# Reading a minibinder interface on a VapC toxin

The target is a bacterial VapC family toxin from a type II toxin-antitoxin system.

Target sequence: MNVLLDTHVLLWTLADSRKLSPAAVRVYQNPGNVIYVSAASFWEIGIKISLGKLSLHTANWTGELGKELELNGIRWLPIELAHCALVATLPFHHRDPFDRLLVAQALHEGMALMTADAALAAYEIKVVW

Starting minibinder: SREELEAEAAELAARGGESAQRLYRIMRYSGTSERLLRAAVRSLRRIEEADPEEAARIVEEYWRLVEEEERQ

Backbone model:
Amino acid sequence: MNVLLDTHVLLWTLADSRKLSPAAVRVYQNPGNVIYVSAASFWEIGIKISLGKLSLHTANWTGELGKELELNGIRWLPIELAHCALVATLPFHHRDPFDRLLVAQALHEGMALMTADAALAAYEIKVVW
Amino acid sequence: SREELEAEAAELAARGGESAQRLYRIMRYSGTSERLLRAAVRSLRRIEEADPEEAARIVEEYWRLVEEEERQ
């Protein structure tokens, strides 16, 4: 199964606490699953740091998270034009632009989305939690 | 020491291929058992000497070991 992490899940798995549910942990660990993170999540992190809404305890957060992605075999998902086109047609079940782009990517790529946000279940995606 | 084992695992994963990285992912989230950590380092060393098919089997063996320990 191809699984896209949302931004909070990314931070929880790589940089901080064990806040994943037991079921999410098993999906993350299972070697039969391919784990992706989106470029959109790194952009969201950068935006939130710049606004003072998120603090990571290192100035080199991109280098440290990038190293952890590599060590854990987590794949990079760039933002493509097709993702942007799909987000433009999403219904407004949820208004956070970062989450809407992740949903569009998951839909277009046929991925499950790992998220604790129950509101995203309103979209026709597979939600893992 | 636990710290030395964790550092060795990271070094092995950093120079390893996809199977080493997948095993590292399992290990990093498997809890704190020293037995599982030692098993992970042994498995990563074996992967370094293995062809891709054997490496995949080693990852599956480690995954089953983790599943068994977490059930208890």

The site includes helical target residues T13, V25, Y28 and Q29, the loop at N30 and P31, strand residues N33, I35 and R75, and the stretch from E68 to G73. The binder meets it mainly with helix 2, supported by V59 and W63 of helix 4. Mutations always refer to the binder. Every structure and binding outcome here comes from computation, not measurement.

## Trial 1: Y29I

Y29, in helix 2, lies against target T13, L20, V25, Y28 and Q29. Changing it to isoleucine is predicted to boost binding, and Y29I enters the running best.

I29 keeps most of these neighbours, trades V25 for S17 and shifts its backbone hydrogen bond from Q29 to S17. A compact, branched side chain may fit this patch more easily than a ring. The gain comes although binder E18 loses its salt bridge to target R75.

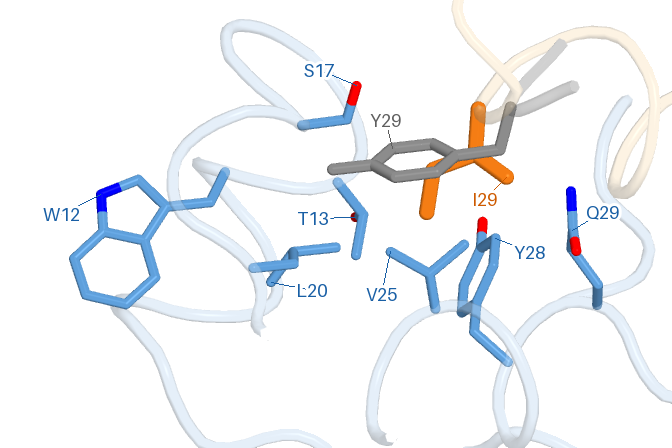
Y29I near target T13, S17, L20 and Y28, with the old side chain gray, the new one orange and target residues blue. Dashes in these pictures mark polar contacts in a single prediction; only those that persist from model to model count as bonds in the text.

## Trial 2: Y24T and R25F

In helix 2, Y24 rests on target L71 and N72. R25 lies along target Y28, I35 and N72 and hydrogen-bonds to the backbone of Y28, N30 and N33. With both replaced, predicted affinity decreases sharply.

The model finds no reliable placement for the binder. Threonine offers less surface than tyrosine, and phenylalanine cannot donate arginine's hydrogen bonds, so either could be responsible.

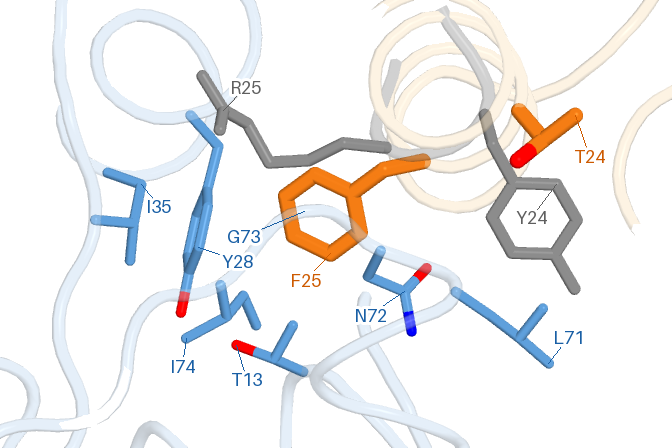
Y24T and R25F with target Y28, I35, L71 and N72.

## Trial 3: I29Y and W63R

I29 occupies the patch around target T13 and Y28, while W63 covers target Q29, N30 and P31. The double mutant greatly underperforms the running best in silico.

The restored tyrosine touches only L20, V25 and Y28, and R63 merely grazes P31. A flexible, charged chain is probably a poor substitute for a flat ring against proline, though both mutations may contribute.

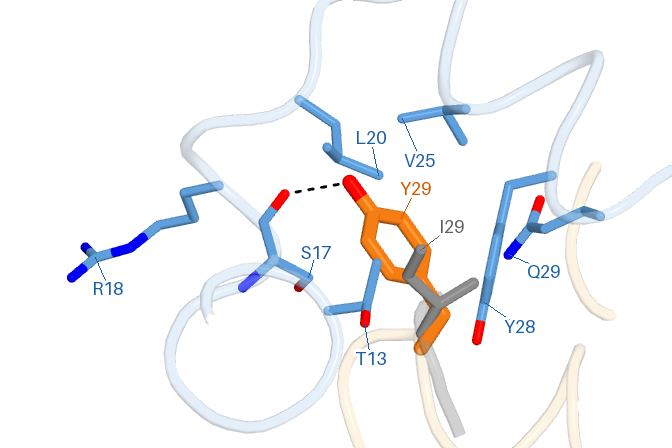
I29Y among target T13, L20, V25 and Y28.

## Trial 4: D51G and W63R

D51 sits in a loop with no lasting target contact, and W63 lies over target Q29 to P31. By the model, this pair is less likely to bind.

G51 also stays clear, and R63 only brushes Q29 and P31. Target Q29 gains a hydrogen bond from binder S30 but loses one with the I26 backbone. Removing the ring is the likelier cause, although glycine could loosen the loop.

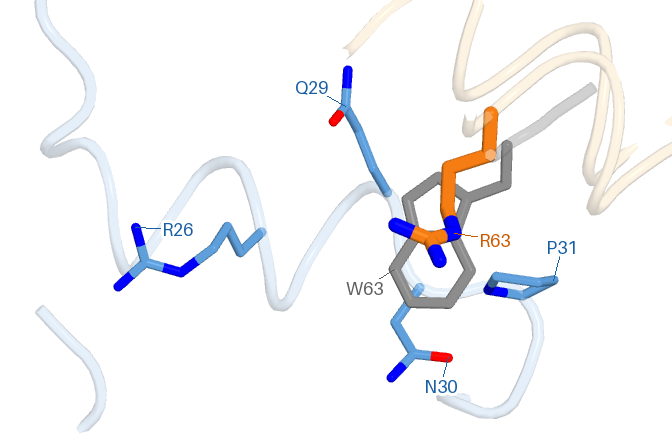
W63R beside target Q29, N30 and P31.

## Trial 5: R25T and I29F

R25 bonds to the target backbone around Y28 to N33, and I29, a helical turn away, touches T13, S17, L20, Y28 and Q29. These mutations are predicted to diminish binding severely.

No dependable complex emerges. Threonine is presumably too short to replace arginine, and phenylalanine returns a ring to position 29, but this trial cannot separate the effects.

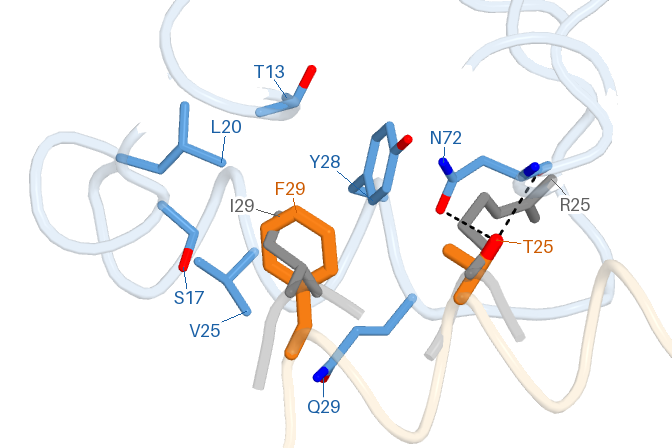
R25T and I29F with target T13, Y28, Q29 and N72.

## Trial 6: A13V and A14G

Both helix 1 alanines skim target L71, and A14 also skims E70. Predicted affinity is essentially unchanged, so neither mutation is kept.

V13 and binder A10 now settle against L71, G14 loses touch, and the bridge from binder E18 to target R75 returns. These peripheral changes may cancel or simply matter little.

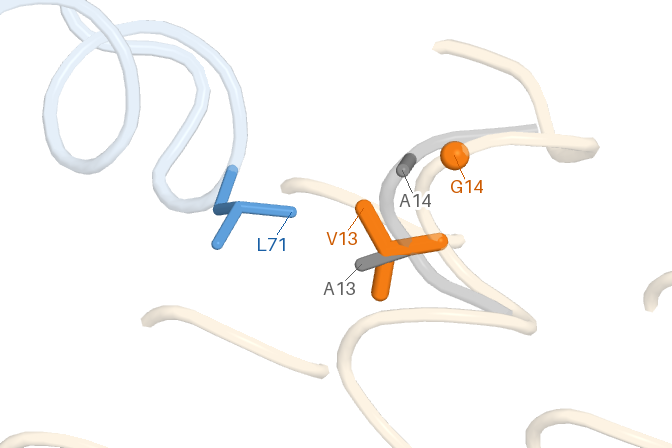
A13V and A14G near target L71.

## Trial 7: R25H and R28Q

R25 anchors helix 2 to the target backbone, while R28 forms a salt bridge with target E68 and a hydrogen bond to the L14 backbone. The variant is far less likely to bind, by the model.

Its position on the target is uncertain. Histidine lacks arginine's reach and neutral glutamine cannot form the salt bridge, both plausible causes.

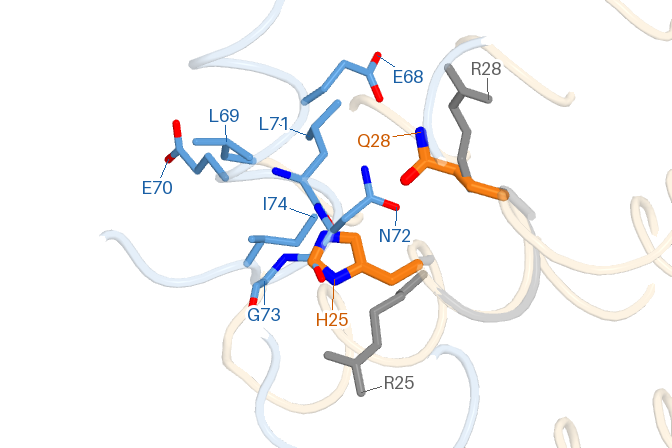
R25H and R28Q near target E68, L71 and N72, with the variant laid onto the earlier design's pose.

## Trial 8: R22S and Y24K

R22, in helix 2, touches target P31 and hydrogen-bonds to the backbone of P31 and N33, close to the like-charged R75. Y24 covers target L71 and N72. Predicted affinity falls steeply with this pair.

The model cannot dock the binder convincingly. Serine may be too short to reach P31, and lysine puts a charge where a ring covered leucine.

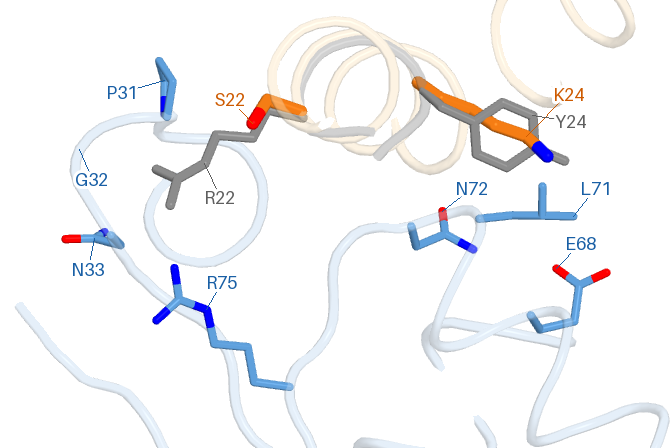
R22S and Y24K with target P31, N33, L71 and N72.

## Trial 9: E49R

E49, in helix 3, makes no persistent contact with the target. Reversing its charge leaves performance in silico about level, and the running best stands.

R49 also stays off the interface, which probably explains the tolerance. The bridge from binder E18 to target R75 reappears, again without evident benefit.

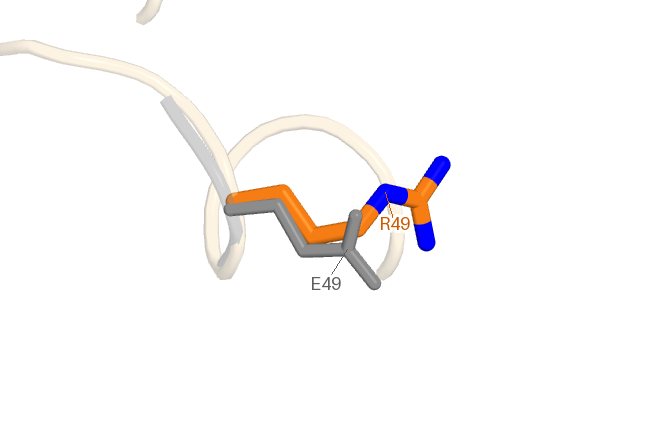
E49R, with no target residue near enough to be drawn.

## Trial 10: I29Y and W63H

I29 touches the target's T13 patch, and W63 spans target Q29, N30 and P31. Together, these substitutions are predicted to diminish binding.

Y29 reaches target R18 and hydrogen-bonds to the L20 backbone, but gives up S17 and Q29. H63 keeps Q29 and P31 and loses N30. The loss is milder than in trial 3, perhaps because histidine preserves some flat ring surface.

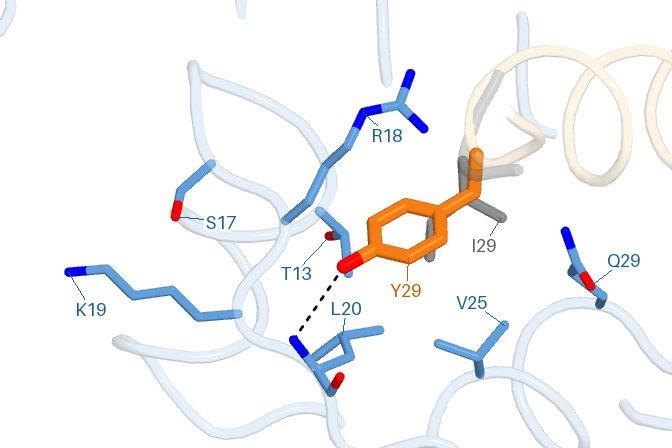
I29Y near target T13, R18, L20 and V25.

## Trial 11: E18Y and W63N

E18, in helix 2, only brushes target R75, while W63 lies across the target's Q29 to P31 segment. The result underperforms in silico by a wide margin.

Y18 grazes P31. N63 hydrogen-bonds to Q29 but no longer covers the loop, and binder I26 loses its backbone bond to Q29. A small polar group seems unable to replace tryptophan's broad surface, though E18Y may share the blame.

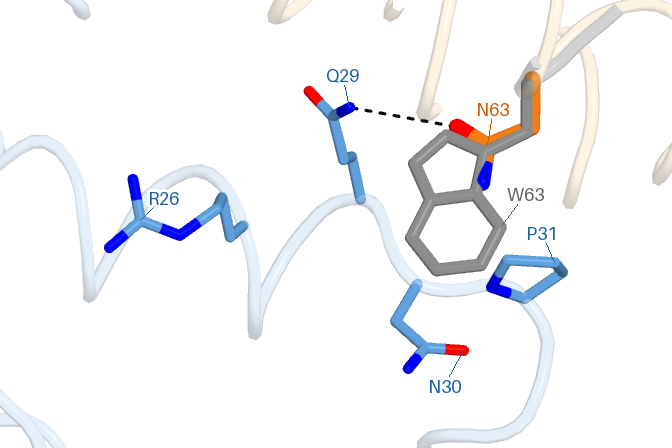
W63N beside target Q29, N30 and P31.

## Trial 12: R25T

R25, with its bonds to the backbone of target Y28, N30 and N33, now changes alone. Predicted affinity drops sharply.

The binder has no trustworthy modelled position, so this mutation could account for trial 5 by itself. Arginine's long chain and hydrogen-bonding tip appear to work together, a combination that phenylalanine and histidine also lack.

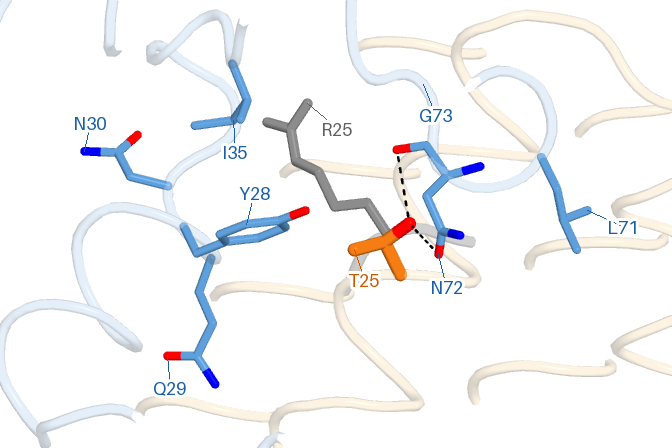
R25T with target Y28, N30, I35 and N72.

## Trial 13: R22K and E60T

R22 bonds to the backbone of target P31 and N33 near R75, and E60, in helix 4, just brushes P31. By the model, this variant is more likely to bind, and both mutations join the running best.

K22 keeps the contact and hydrogen bond with P31, drops N33 and no longer crowds R75. T60 stays clear. Binder R25 regains a bond to the N72 backbone, while I26 loses its bond to Q29. Reduced charge repulsion is a plausible reason, but neither mutation is tested alone.

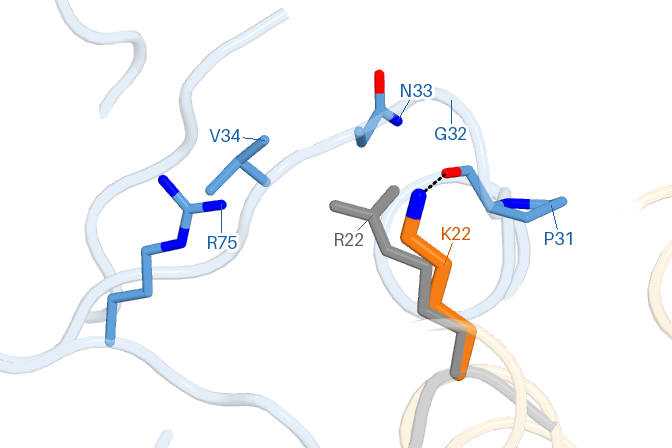
R22K near target P31, N33 and R75.

## Trial 14: Q21N and M27W

Both positions lie in helix 2. Q21 touches target L71 and G73 and hydrogen-bonds to the E70 backbone, whereas M27 has no regular target contact. The pair outperforms the running best in silico and is carried forward.

N21 keeps those contacts and adds a bond to the L71 backbone, suggesting that the shorter amide fits well. Binder I26 recovers its bond to Q29, while I29 loses L20 and its bond to S17. W27 stays off the target but could contribute indirectly.

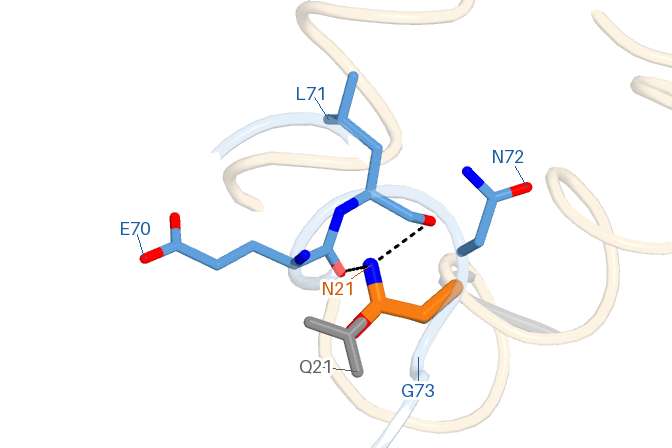
Q21N beside target E70, L71 and G73.

## Trial 15: K22M and I26V

K22 touches target P31 and bonds to its backbone, while I26 contacts target Q29. Predicted affinity decreases with these mutations.

V26 preserves the Q29 contacts. M22 still touches P31 but cannot donate a side-chain hydrogen bond, and binder N21 loses its bond to E70. These polar losses may explain the decline, though the smaller valine could also matter.

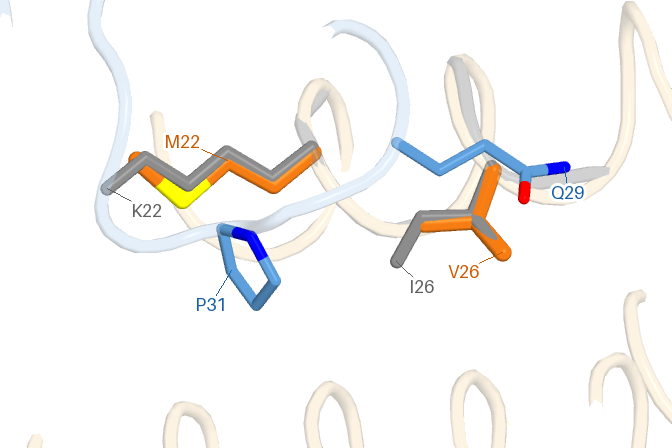
K22M and I26V with target Q29 and P31.

## Trial 16: N21Q and I29F

N21 bonds to the backbone of target E70 and L71, and I29 touches target T13, S17, V25, Y28 and Q29. This variant is much less likely to bind, by the model.

Q21 loses the L71 bond. F29 keeps the same neighbours and adds a backbone bond to Q29, but binder R28 disengages from target L14. The ring may displace helix 2, although the contacts do not fully explain so large a drop.

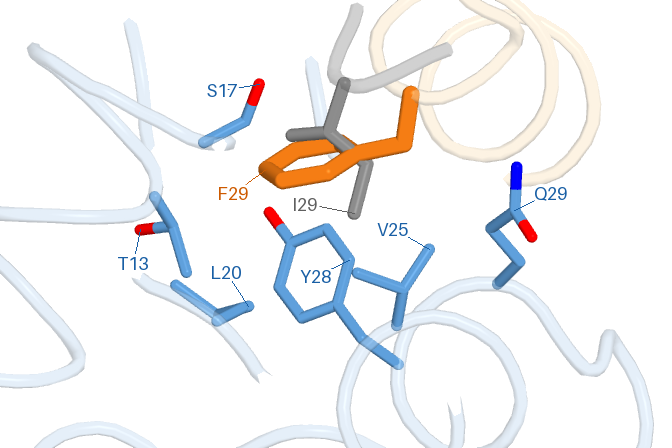
I29F among target T13, S17, V25 and Y28.

## What this target wants from a binder

The best design is that of trial 14, carrying Q21N, R22K, M27W, Y29I and E60T. It far outperforms the start in silico, with a confidently modelled interface.

Final sequence: SREELEAEAAELAARGGESANKLYRIWRISGTSERLLRAAVRSLRRIEEADPEEAARIVTEYWRLVEEEERQ

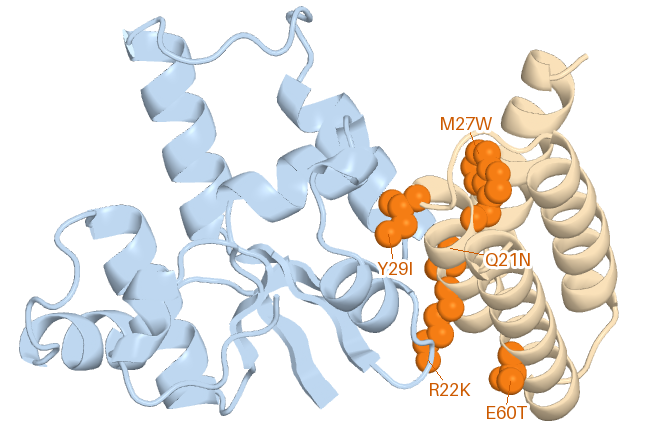
The final complex, with the target pale blue, the binder pale orange and side chains changed from the start as orange spheres.

The predictions favor a helix 2 that combines close packing with hydrogen bonds to the target's backbone. The clearest single-mutation evidence supports arginine at 25, reaching target Y28, N33 and N72, and isoleucine over tyrosine at 29, against target T13 and Y28.

Paired mutations suggest, less firmly, a short amide at 21 for target E70 and L71, a long hydrogen-bond donor such as lysine at 22 for P31, an aromatic ring at 24 for L71, and arginine at 28 for E68. Binder I26 contacts target Q29, while V59 and a broad tryptophan at 63 cover P31.

The predictions argue against replacing R25, putting an aromatic ring at 29, or exchanging W63 for a smaller or charged residue. Changing the remote position 49 or restoring the salt bridge to target R75 brings no predicted benefit.